A glutamate sits in a loop of this target, a flavin reductase from Micromonosporaceae, with an aspartate beside it and cysteines close by on either side. The binder is an antibody Fv whose heavy chain (HC) and light chain (LC) both reach this loop. Nothing here is measured experimentally: structures and effects on binding are all computed.

Target: MTAHVPVRPSWACAACAEDWPCDVRRAELAAEPRTSVMVFLAGHFGEAVGDLPAVPVGELYRRFLGGSSTAPARDNAKPWRRR

Starting antibody: VH: EVQLVESGGGLIQPGGSLRLSCAASGLTLSINRMSWVRQAPGKGLEWVSVIVEDGSASYADSVKGRFTISRDNSKNTLYLQMNSLRAEDTAVYYCARSISGRYSWGQGTLVTVSS VL: DIQMTQSPSSLSASVGDRVTITCQASQDILTALNWYQQKPGKAPKLLIYDATSLETGVPSRFSGSGSGTDFTFTISSLQPEDIATYYCQQSYELPKTFGQGTRLEIK

The two are predicted to dock like this:
Amino acid sequence: MTAHVPVRPSWACAACAEDWPCDVRRAELAAEPRTSVMVFLAGHFGEAVGDLPAVPVGELYRRFLGGSSTAPARDNAKPWRRR
Amino acid sequence: EVQLVESGGGLIQPGGSLRLSCAASGLTLSINRMSWVRQAPGKGLEWVSVIVEDGSASYADSVKGRFTISRDNSKNTLYLQMNSLRAEDTAVYYCARSISGRYSWGQGTLVTVSS
Amino acid sequence: DIQMTQSPSSLSASVGDRVTITCQASQDILTALNWYQQKPGKAPKLLIYDATSLETGVPSRFSGSGSGTDFTFTISSLQPEDIATYYCQQSYELPKTFGQGTRLEIK
Repeated sequence: MTAHVPVRPSWACAACAEDWPCDVRRAELAAEPRTSVMVFLAGHFGEAVGDLPAVPVGELYRRFLGGSSTAPARDNAKPWRRR
Repeated sequence: EVQLVESGGGLIQPGGSLRLSCAASGLTLSINRMSWVRQAPGKGLEWVSVIVEDGSASYADSVKGRFTISRDNSKNTLYLQMNSLRAEDTAVYYCARSISGRYSWGQGTLVTVSS
Repeated sequence: DIQMTQSPSSLSASVGDRVTITCQASQDILTALNWYQQKPGKAPKLLIYDATSLETGVPSRFSGSGSGTDFTFTISSLQPEDIATYYCQQSYELPKTFGQGTRLEIK
């Protein structure tokens, strides 16, 4: 059984292949103290900003620090691109 | 609106090769996680492969080494190259977009592997 | 690999009945469980995701519950258009796996 950890530089989940933090990882983290989770995800957000320069920083912020599972993936008609 | 249209299915002999295509409209493949899922006639669903946004791929053990998922971003088209086909590969093959582990499906294309 | 076992394999019910289908995972998958409806000759359609969440546009008579290894899908009042095969699917890890399906018929 593979842990739900990010594969860098893509930030896909090693276990489920979804955007990390995936819904499984978010469910695991829900049992942890909120402050500890925020610090943990903020550190990873910083790493992801460096690894994913084509993704708008606001999108990465919502993904890591937006709190919960969100709407479907980014606008399907527009590609993620370096900006 | 999002549409996924599979093509390239047909009748092929065991040991043969076939390439499936999935033309996407209303979504951009390079920023979506795309999968192939198959369903043998009258049977249940089986995940086959996924390609993630950076081009890396994973495969079911039953097809690993024989099938290759790929995409052409300029044509917004997903592919499944199927080699060394076997009778048990006979199925409707669905192209699907994965969002948080859930699938949004195309129409399917039938592949029949028979002597 | 995570095995998904649905029960029953088929069932027959009358319009208006409450219908319940269960799905059991071979290991704890938290809430990473989806439910699909597939009508004859059509692609599957997502109804429920993350165990309990209703997909946009899906009638409220459909619901899901459970976590861990035991999950339940319910149709509160069966309608004629609900004739289909229903599948659970775990999204916990690759390979993503499906239950064997439950064929629902109207009496």

Numbering is sequential along each chain, and residues without an HC or LC tag belong to the target. At the outset, HC Arg33 forms salt bridges with Glu18 and Asp19, while LC Lys96 and the backbone of CDR-H3 also engage Glu18. Each mutant is built on, and compared with, the best design so far, called the incumbent.

## HC position 98

What does HC Ser98→Tyr do in CDR-H3? The mutant ranks worse. The serine only grazes Glu18, and with tyrosine the complex has no reliable pose. A bulky ring may not fit so near the loop.

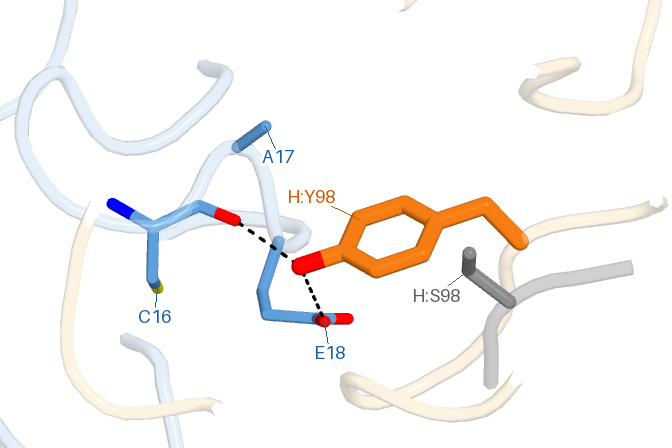
HC Ser98→Tyr near Cys16, Ala17 and Glu18, with the old side chain gray, the new one orange and target residues blue. These views use one predicted model apiece and draw its polar contacts as dashes; the description keeps to bonds found in a majority of the models.

## LC position 92

How does LC Tyr92→Trp fare in CDR-L3? The calculation disfavors it. The tyrosine rests against helical Val24 and hydrogen-bonds to His4 through its own backbone. Tryptophan leaves the placement uncertain, perhaps because its double ring is too broad.

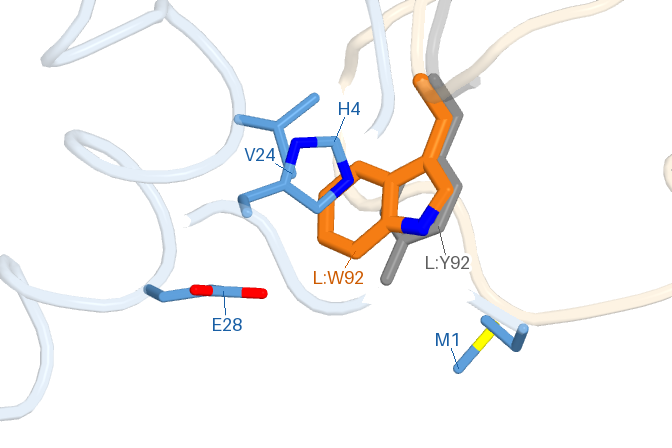
LC Tyr92→Trp, overlaid on the earlier pose, near His4, Val24 and Glu28.

## HC position 54

Does HC Asp54→Glu matter in CDR-H2? Predicted affinity hardly moves. Both acids lie against Ser10, so the extra methylene changes neither the charge nor the partner.

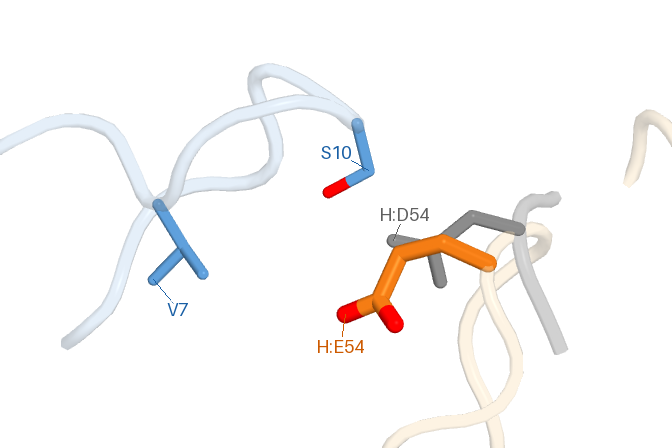
HC Asp54→Glu beside Val7 and Ser10.

## HC position 32

What follows from HC Asn32→Thr in CDR-H1? The ranking stays about level. Neither residue keeps steady contact with the target. The pose shifts and HC Arg33 loses its salt bridge to Glu18, which suggests that this pairing is dispensable.

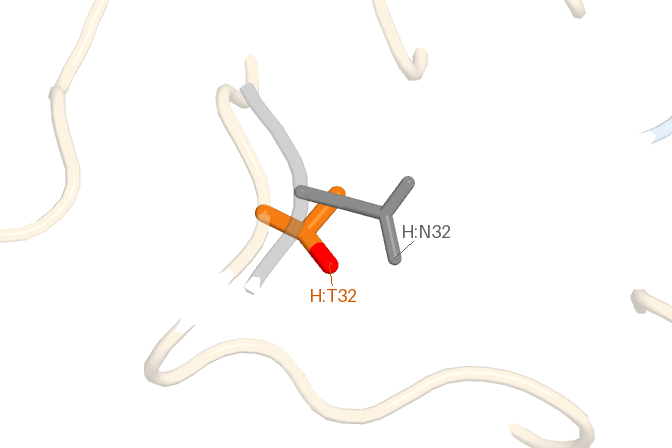
HC Asn32→Thr in the mutant's pose, with no target residue near enough to draw.

## HC position 100

What is the effect of HC Ser100→Gly in CDR-H3? The mutant performs much like the incumbent in silico. The serine's backbone hydrogen-bonds to Glu18, whereas glycine, in a shifted pose, only brushes Glu18 and Asp23. The serine seems to contribute little.

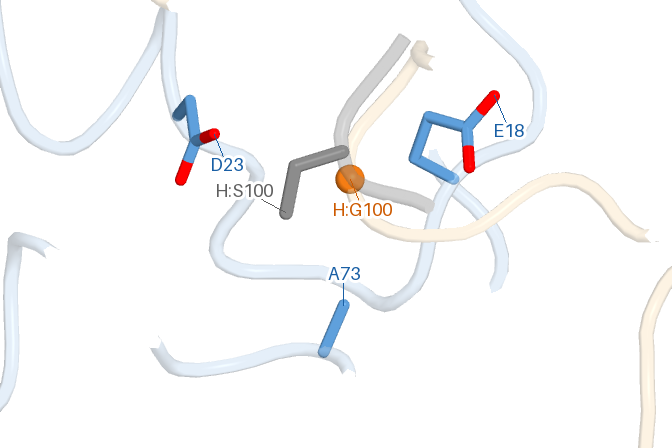
HC Ser100→Gly near Glu18, Asp23 and Ala73.

## HC positions 53 and 99

How do HC Glu53→Trp and HC Ile99→Thr work together? The calculation has no clear preference. In CDR-H2, an acid close to the like-charged Asp19 gives way to a ring that meets Ser10 and Leu52 and hydrogen-bonds to the Ser10 backbone. HC Thr99 skims Glu18 just as isoleucine does, and the pose shifts. The promising contacts leave the tie unexplained.

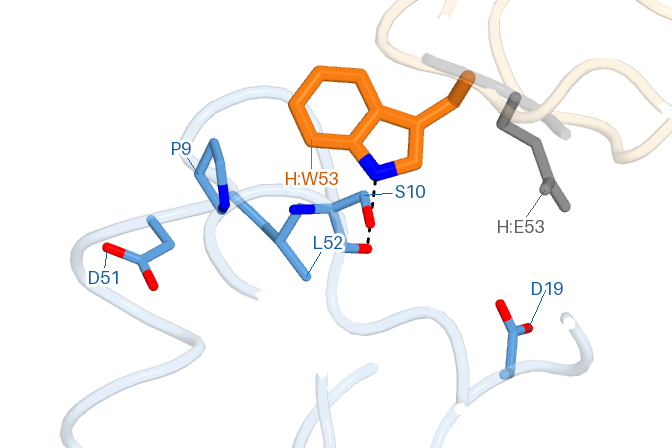
HC Glu53→Trp near Ser10, Asp19 and Leu52.

## HC position 26

Does HC Gly26→Glu make a difference in CDR-H1? Predicted affinity is essentially unchanged. The glycine lies just within reach of Asn76, and after a shift in pose the glutamate finds no lasting partner.

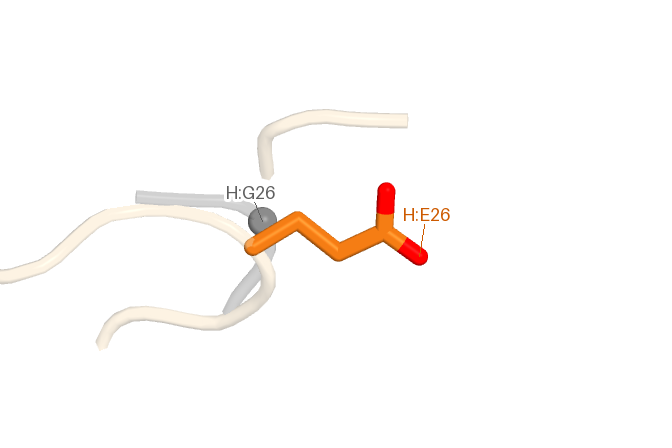
HC Gly26→Glu in the mutant's pose, with no target residue in range.

## HC position 100 again

What about HC Ser100→Gln? Predicted affinity rises, and this mutant becomes the incumbent. Glutamine keeps the backbone hydrogen bond to Glu18, adds hydrogen bonds to the backbones of Asp19 and Asp23, and nestles against Cys22 and Asp23.

Reach is the likely reason. Serine and glycine are too short to span this stretch, while glutamine delivers a neutral amide that can bond to the main chain without being repelled by the surrounding acids.

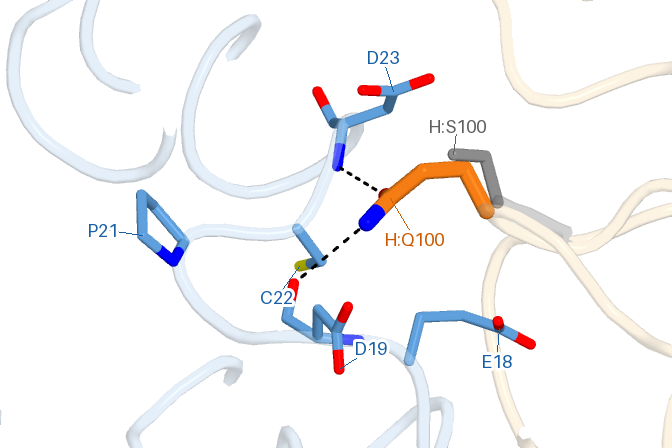
HC Ser100→Gln among Glu18, Asp19, Pro21, Cys22 and Asp23.

## HC position 99 and LC position 30

What comes of pairing HC Ile99→Met with LC Leu30→Phe? The mutant ranks far worse. Both original residues touch the target only lightly. In a shifted pose, the methionine settles on Pro79 and Trp80, and the phenylalanine, in CDR-L1, on Glu28. The added contacts do not explain the drop, and neither substitution can be blamed alone.

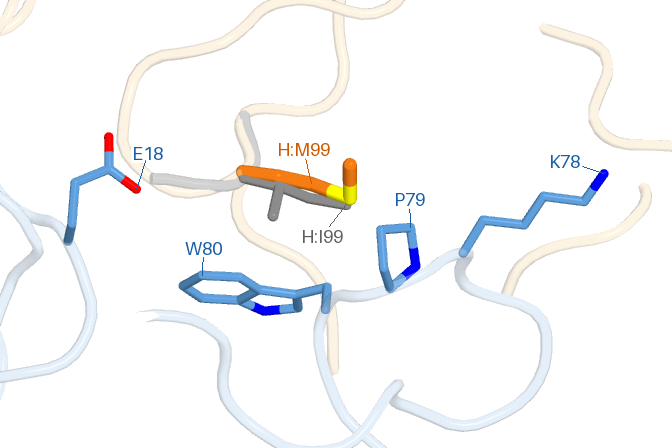
HC Ile99→Met in the mutant's pose, near Glu18, Lys78, Pro79 and Trp80.

## HC position 100 and LC position 91

How does HC Gln100→Ser fare alongside LC Ser91→Gly? The pair is strongly disfavored by the calculation. No dependable pose emerges, and the glutamine's bonds to the acidic stretch are given up. LC Ser91, in CDR-L3, only grazes Cys16 and Val24, but this mutant is simply the starting antibody plus LC Gly91. That casts suspicion on the glycine too, which may loosen its loop.

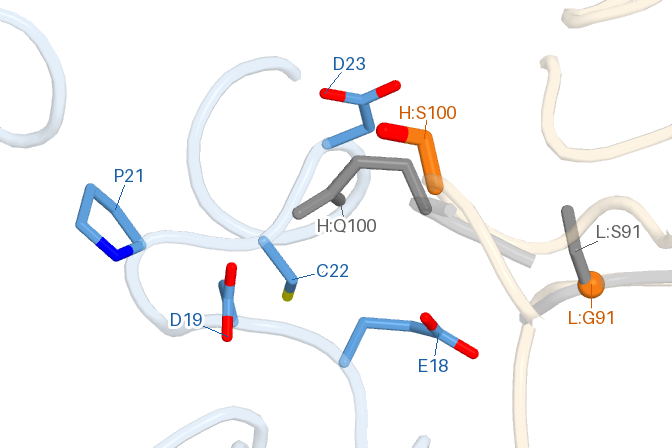
HC Gln100→Ser with LC Ser91→Gly, overlaid on the earlier pose, with Glu18, Asp19, Cys22 and Asp23.

## LC position 30

What does LC Leu30→Met do? It ranks about even with the incumbent. Leucine brushes Val24, Ala27 and Glu28 on the helix, and methionine lies more fully against the latter two. Closer contact here brings no evident reward.

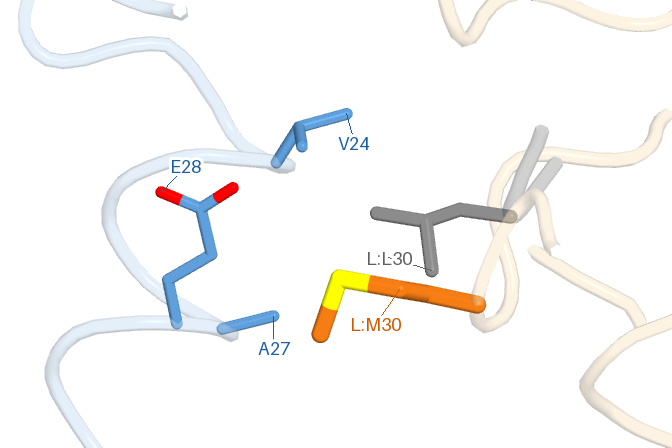
LC Leu30→Met facing Val24, Ala27 and Glu28.

## LC position 92 again

How does LC Tyr92→Trp behave with HC Gln100 present? It underperforms by a wide margin in silico. Once more, tyrosine's contacts with His4 and Val24 give way to an uncertain pose. The added heavy-chain bonds apparently cannot compensate.

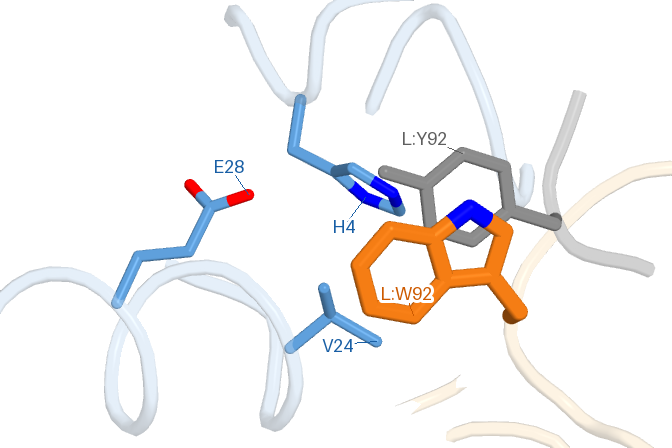
LC Tyr92→Trp near His4, Val24 and Glu28.

## HC position 98 and LC position 91

What happens when HC Ser98→Arg joins LC Ser91→Gly? Predicted affinity falls steeply. In the incumbent, HC Ser98 hydrogen-bonds to Glu18, and arginine instead lies against that acid and forms a salt bridge. LC Gly91 touches the target as faintly as serine does.

Elsewhere, LC Tyr92 gains packing on His4, but LC Leu94 and LC Lys96 lose theirs on Cys16, and HC Asp54 leaves Ser10. The bulky arginine, the flexible glycine or both may unsettle the fit around the loop.

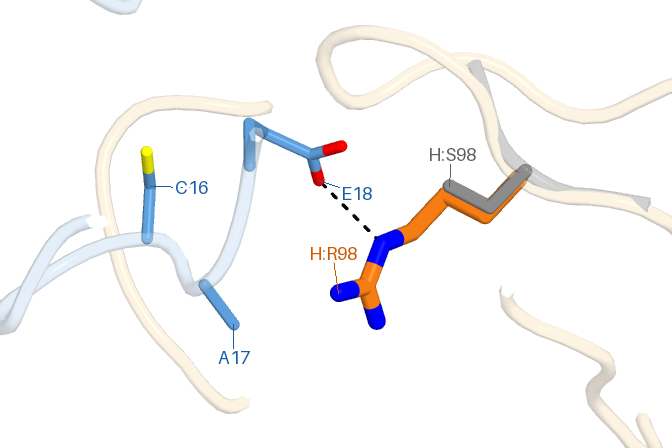
HC Ser98→Arg in the mutant's pose, beside Cys16, Ala17 and Glu18.

## LC position 94

Does LC Leu94→Ile register in CDR-L3? The calculation rates the two about equally. Isoleucine keeps the main-chain hydrogen bond with Ala15 and the contact with Cys16, but loses Ala17. The pose shifts, and LC Tyr92 gains packing on His4. Either hydrophobic shape appears to serve.

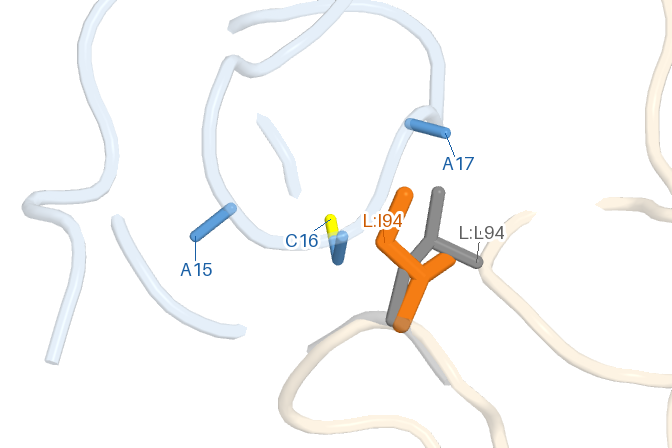
LC Leu94→Ile in the mutant's pose, along Ala15, Cys16 and Ala17.

## Back to LC position 92

And LC Tyr92→Val? This mutant ranks far worse. The tyrosine's hold on His4 and Val24 gives way to a complex that cannot be placed with confidence. Since a smaller and a larger residue both lose ground, the position probably needs something close to tyrosine's size and shape.

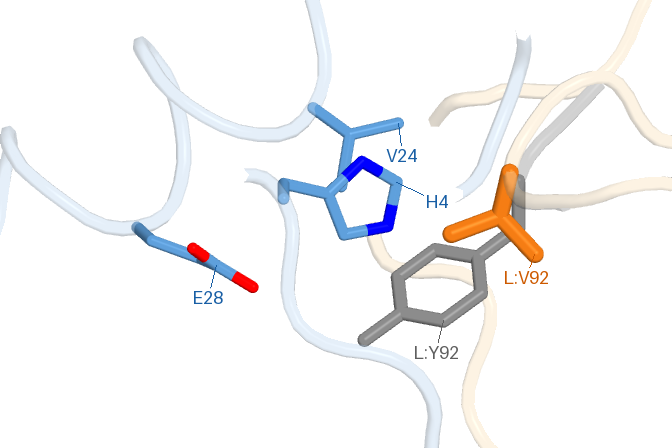
LC Tyr92→Val near His4, Val24 and Glu28.

## HC position 101

What does HC Gly101→Asn bring to CDR-H3? Predicted affinity falls. The backbone hydrogen bond to Glu18 survives, and the new side chain presses against that residue. HC Ile31 picks up Arg74, while HC Gln100 trades its packing on Asp23 for Asp19. A side chain here may nudge the neighboring glutamine out of its preferred seat.

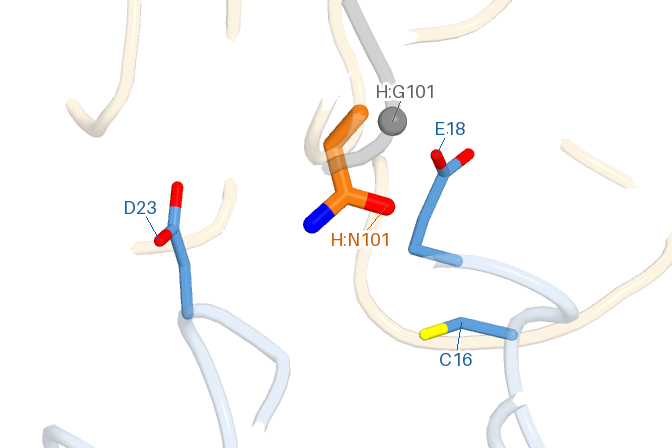
HC Gly101→Asn in the mutant's pose, near Cys16, Glu18 and Asp23.

## HC position 54 again

How does HC Asp54→Gln compare? It is favored by the calculation and takes over as the incumbent. The aspartate lies against Ser10, yet the glutamine has no steady partner. HC Arg33 stops packing on Glu18, and HC Glu53 is no longer close to Asp19.

Glutamate, of similar length, makes no difference at this position, so the benefit probably comes from shedding negative charge near an acidic loop.

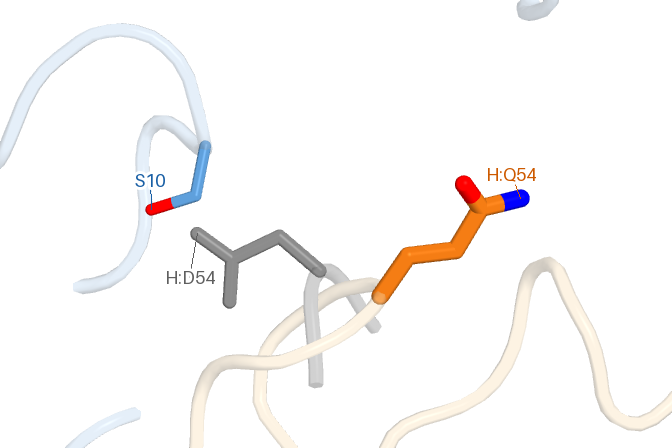
HC Asp54→Gln near Ser10.

## HC position 33 and LC position 91

What do HC Arg33→Asn and LC Ser91→Ala do together? The mutant outperforms the incumbent in silico and replaces it. The arginine, in CDR-H1, rests on Ala12 and forms a salt bridge with Asp19, but also sits near the like-charged Arg63. Asparagine hydrogen-bonds to Asp19 without that repulsion. LC Ala91 keeps the same faint touch on Cys16 and Val24.

As the pose shifts, HC Leu27 meets Asn76, and HC Glu53 gains a salt bridge with Lys78 while returning close to Asp19. Relief of positive charge may help, but the credit cannot be divided between the substitutions.

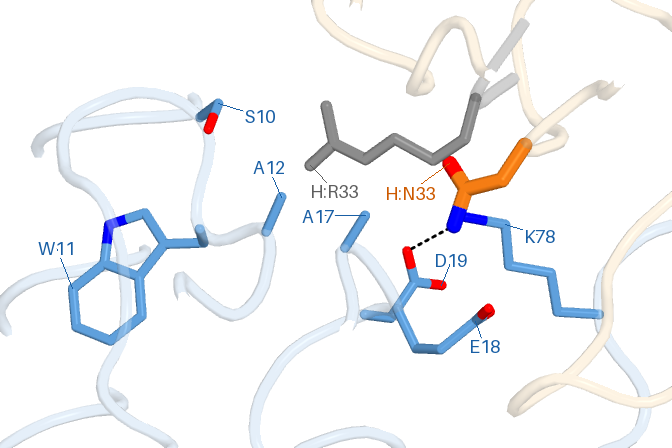
HC Arg33→Asn near Ala12, Glu18, Asp19 and Lys78.

## What the target wants

The best design overall carries HC Arg33→Asn, HC Asp54→Gln, HC Ser100→Gln and LC Ser91→Ala. It ranks far better than the start, and its predicted interface is confident.

Final antibody: VH: EVQLVESGGGLIQPGGSLRLSCAASGLTLSINNMSWVRQAPGKGLEWVSVIVEQGSASYADSVKGRFTISRDNSKNTLYLQMNSLRAEDTAVYYCARSIQGRYSWGQGTLVTVSS VL: DIQMTQSPSSLSASVGDRVTITCQASQDILTALNWYQQKPGKAPKLLIYDATSLETGVPSRFSGSGSGTDFTFTISSLQPEDIATYYCQQAYELPKTFGQGTRLEIK

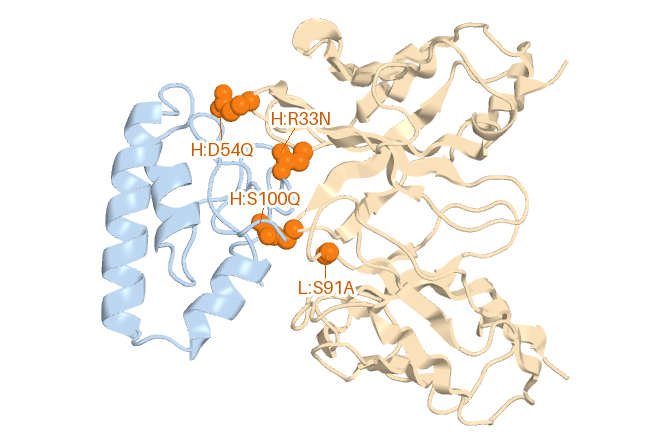
The whole final complex, with the target pale blue, the binder pale orange and side chains that differ from the start as orange spheres.

The predictions favor a binder centered on the stretch from Ala15 to Val24. Glu18 is held by LC Lys96, by HC Ser98 and by the backbones of HC Gln100 and HC Gly101. HC position 100 is best served by a long, neutral hydrogen-bonding side chain, with its neighbors at HC 98 and 101 kept small. On the light chain, the model prefers LC Tyr92 against His4 and Val24, and accepts leucine or isoleucine at LC 94 against Cys16.

Around that core, neutral amides do well. HC Gln54, which in the final pose lies against Ser10 and Leu52, beats either acid. HC Asn33 facing Asp19 is favored too, though it is tested only alongside LC Ala91.

The calculations argue against tryptophan or valine at LC 92, bulk at HC 98 or 101, and the pairing of HC Met99 with LC Phe30. Glycine at LC 91 is also suspect, although it appears only in double mutants. Extra contacts and salt bridges alone are no guarantee of higher predicted affinity.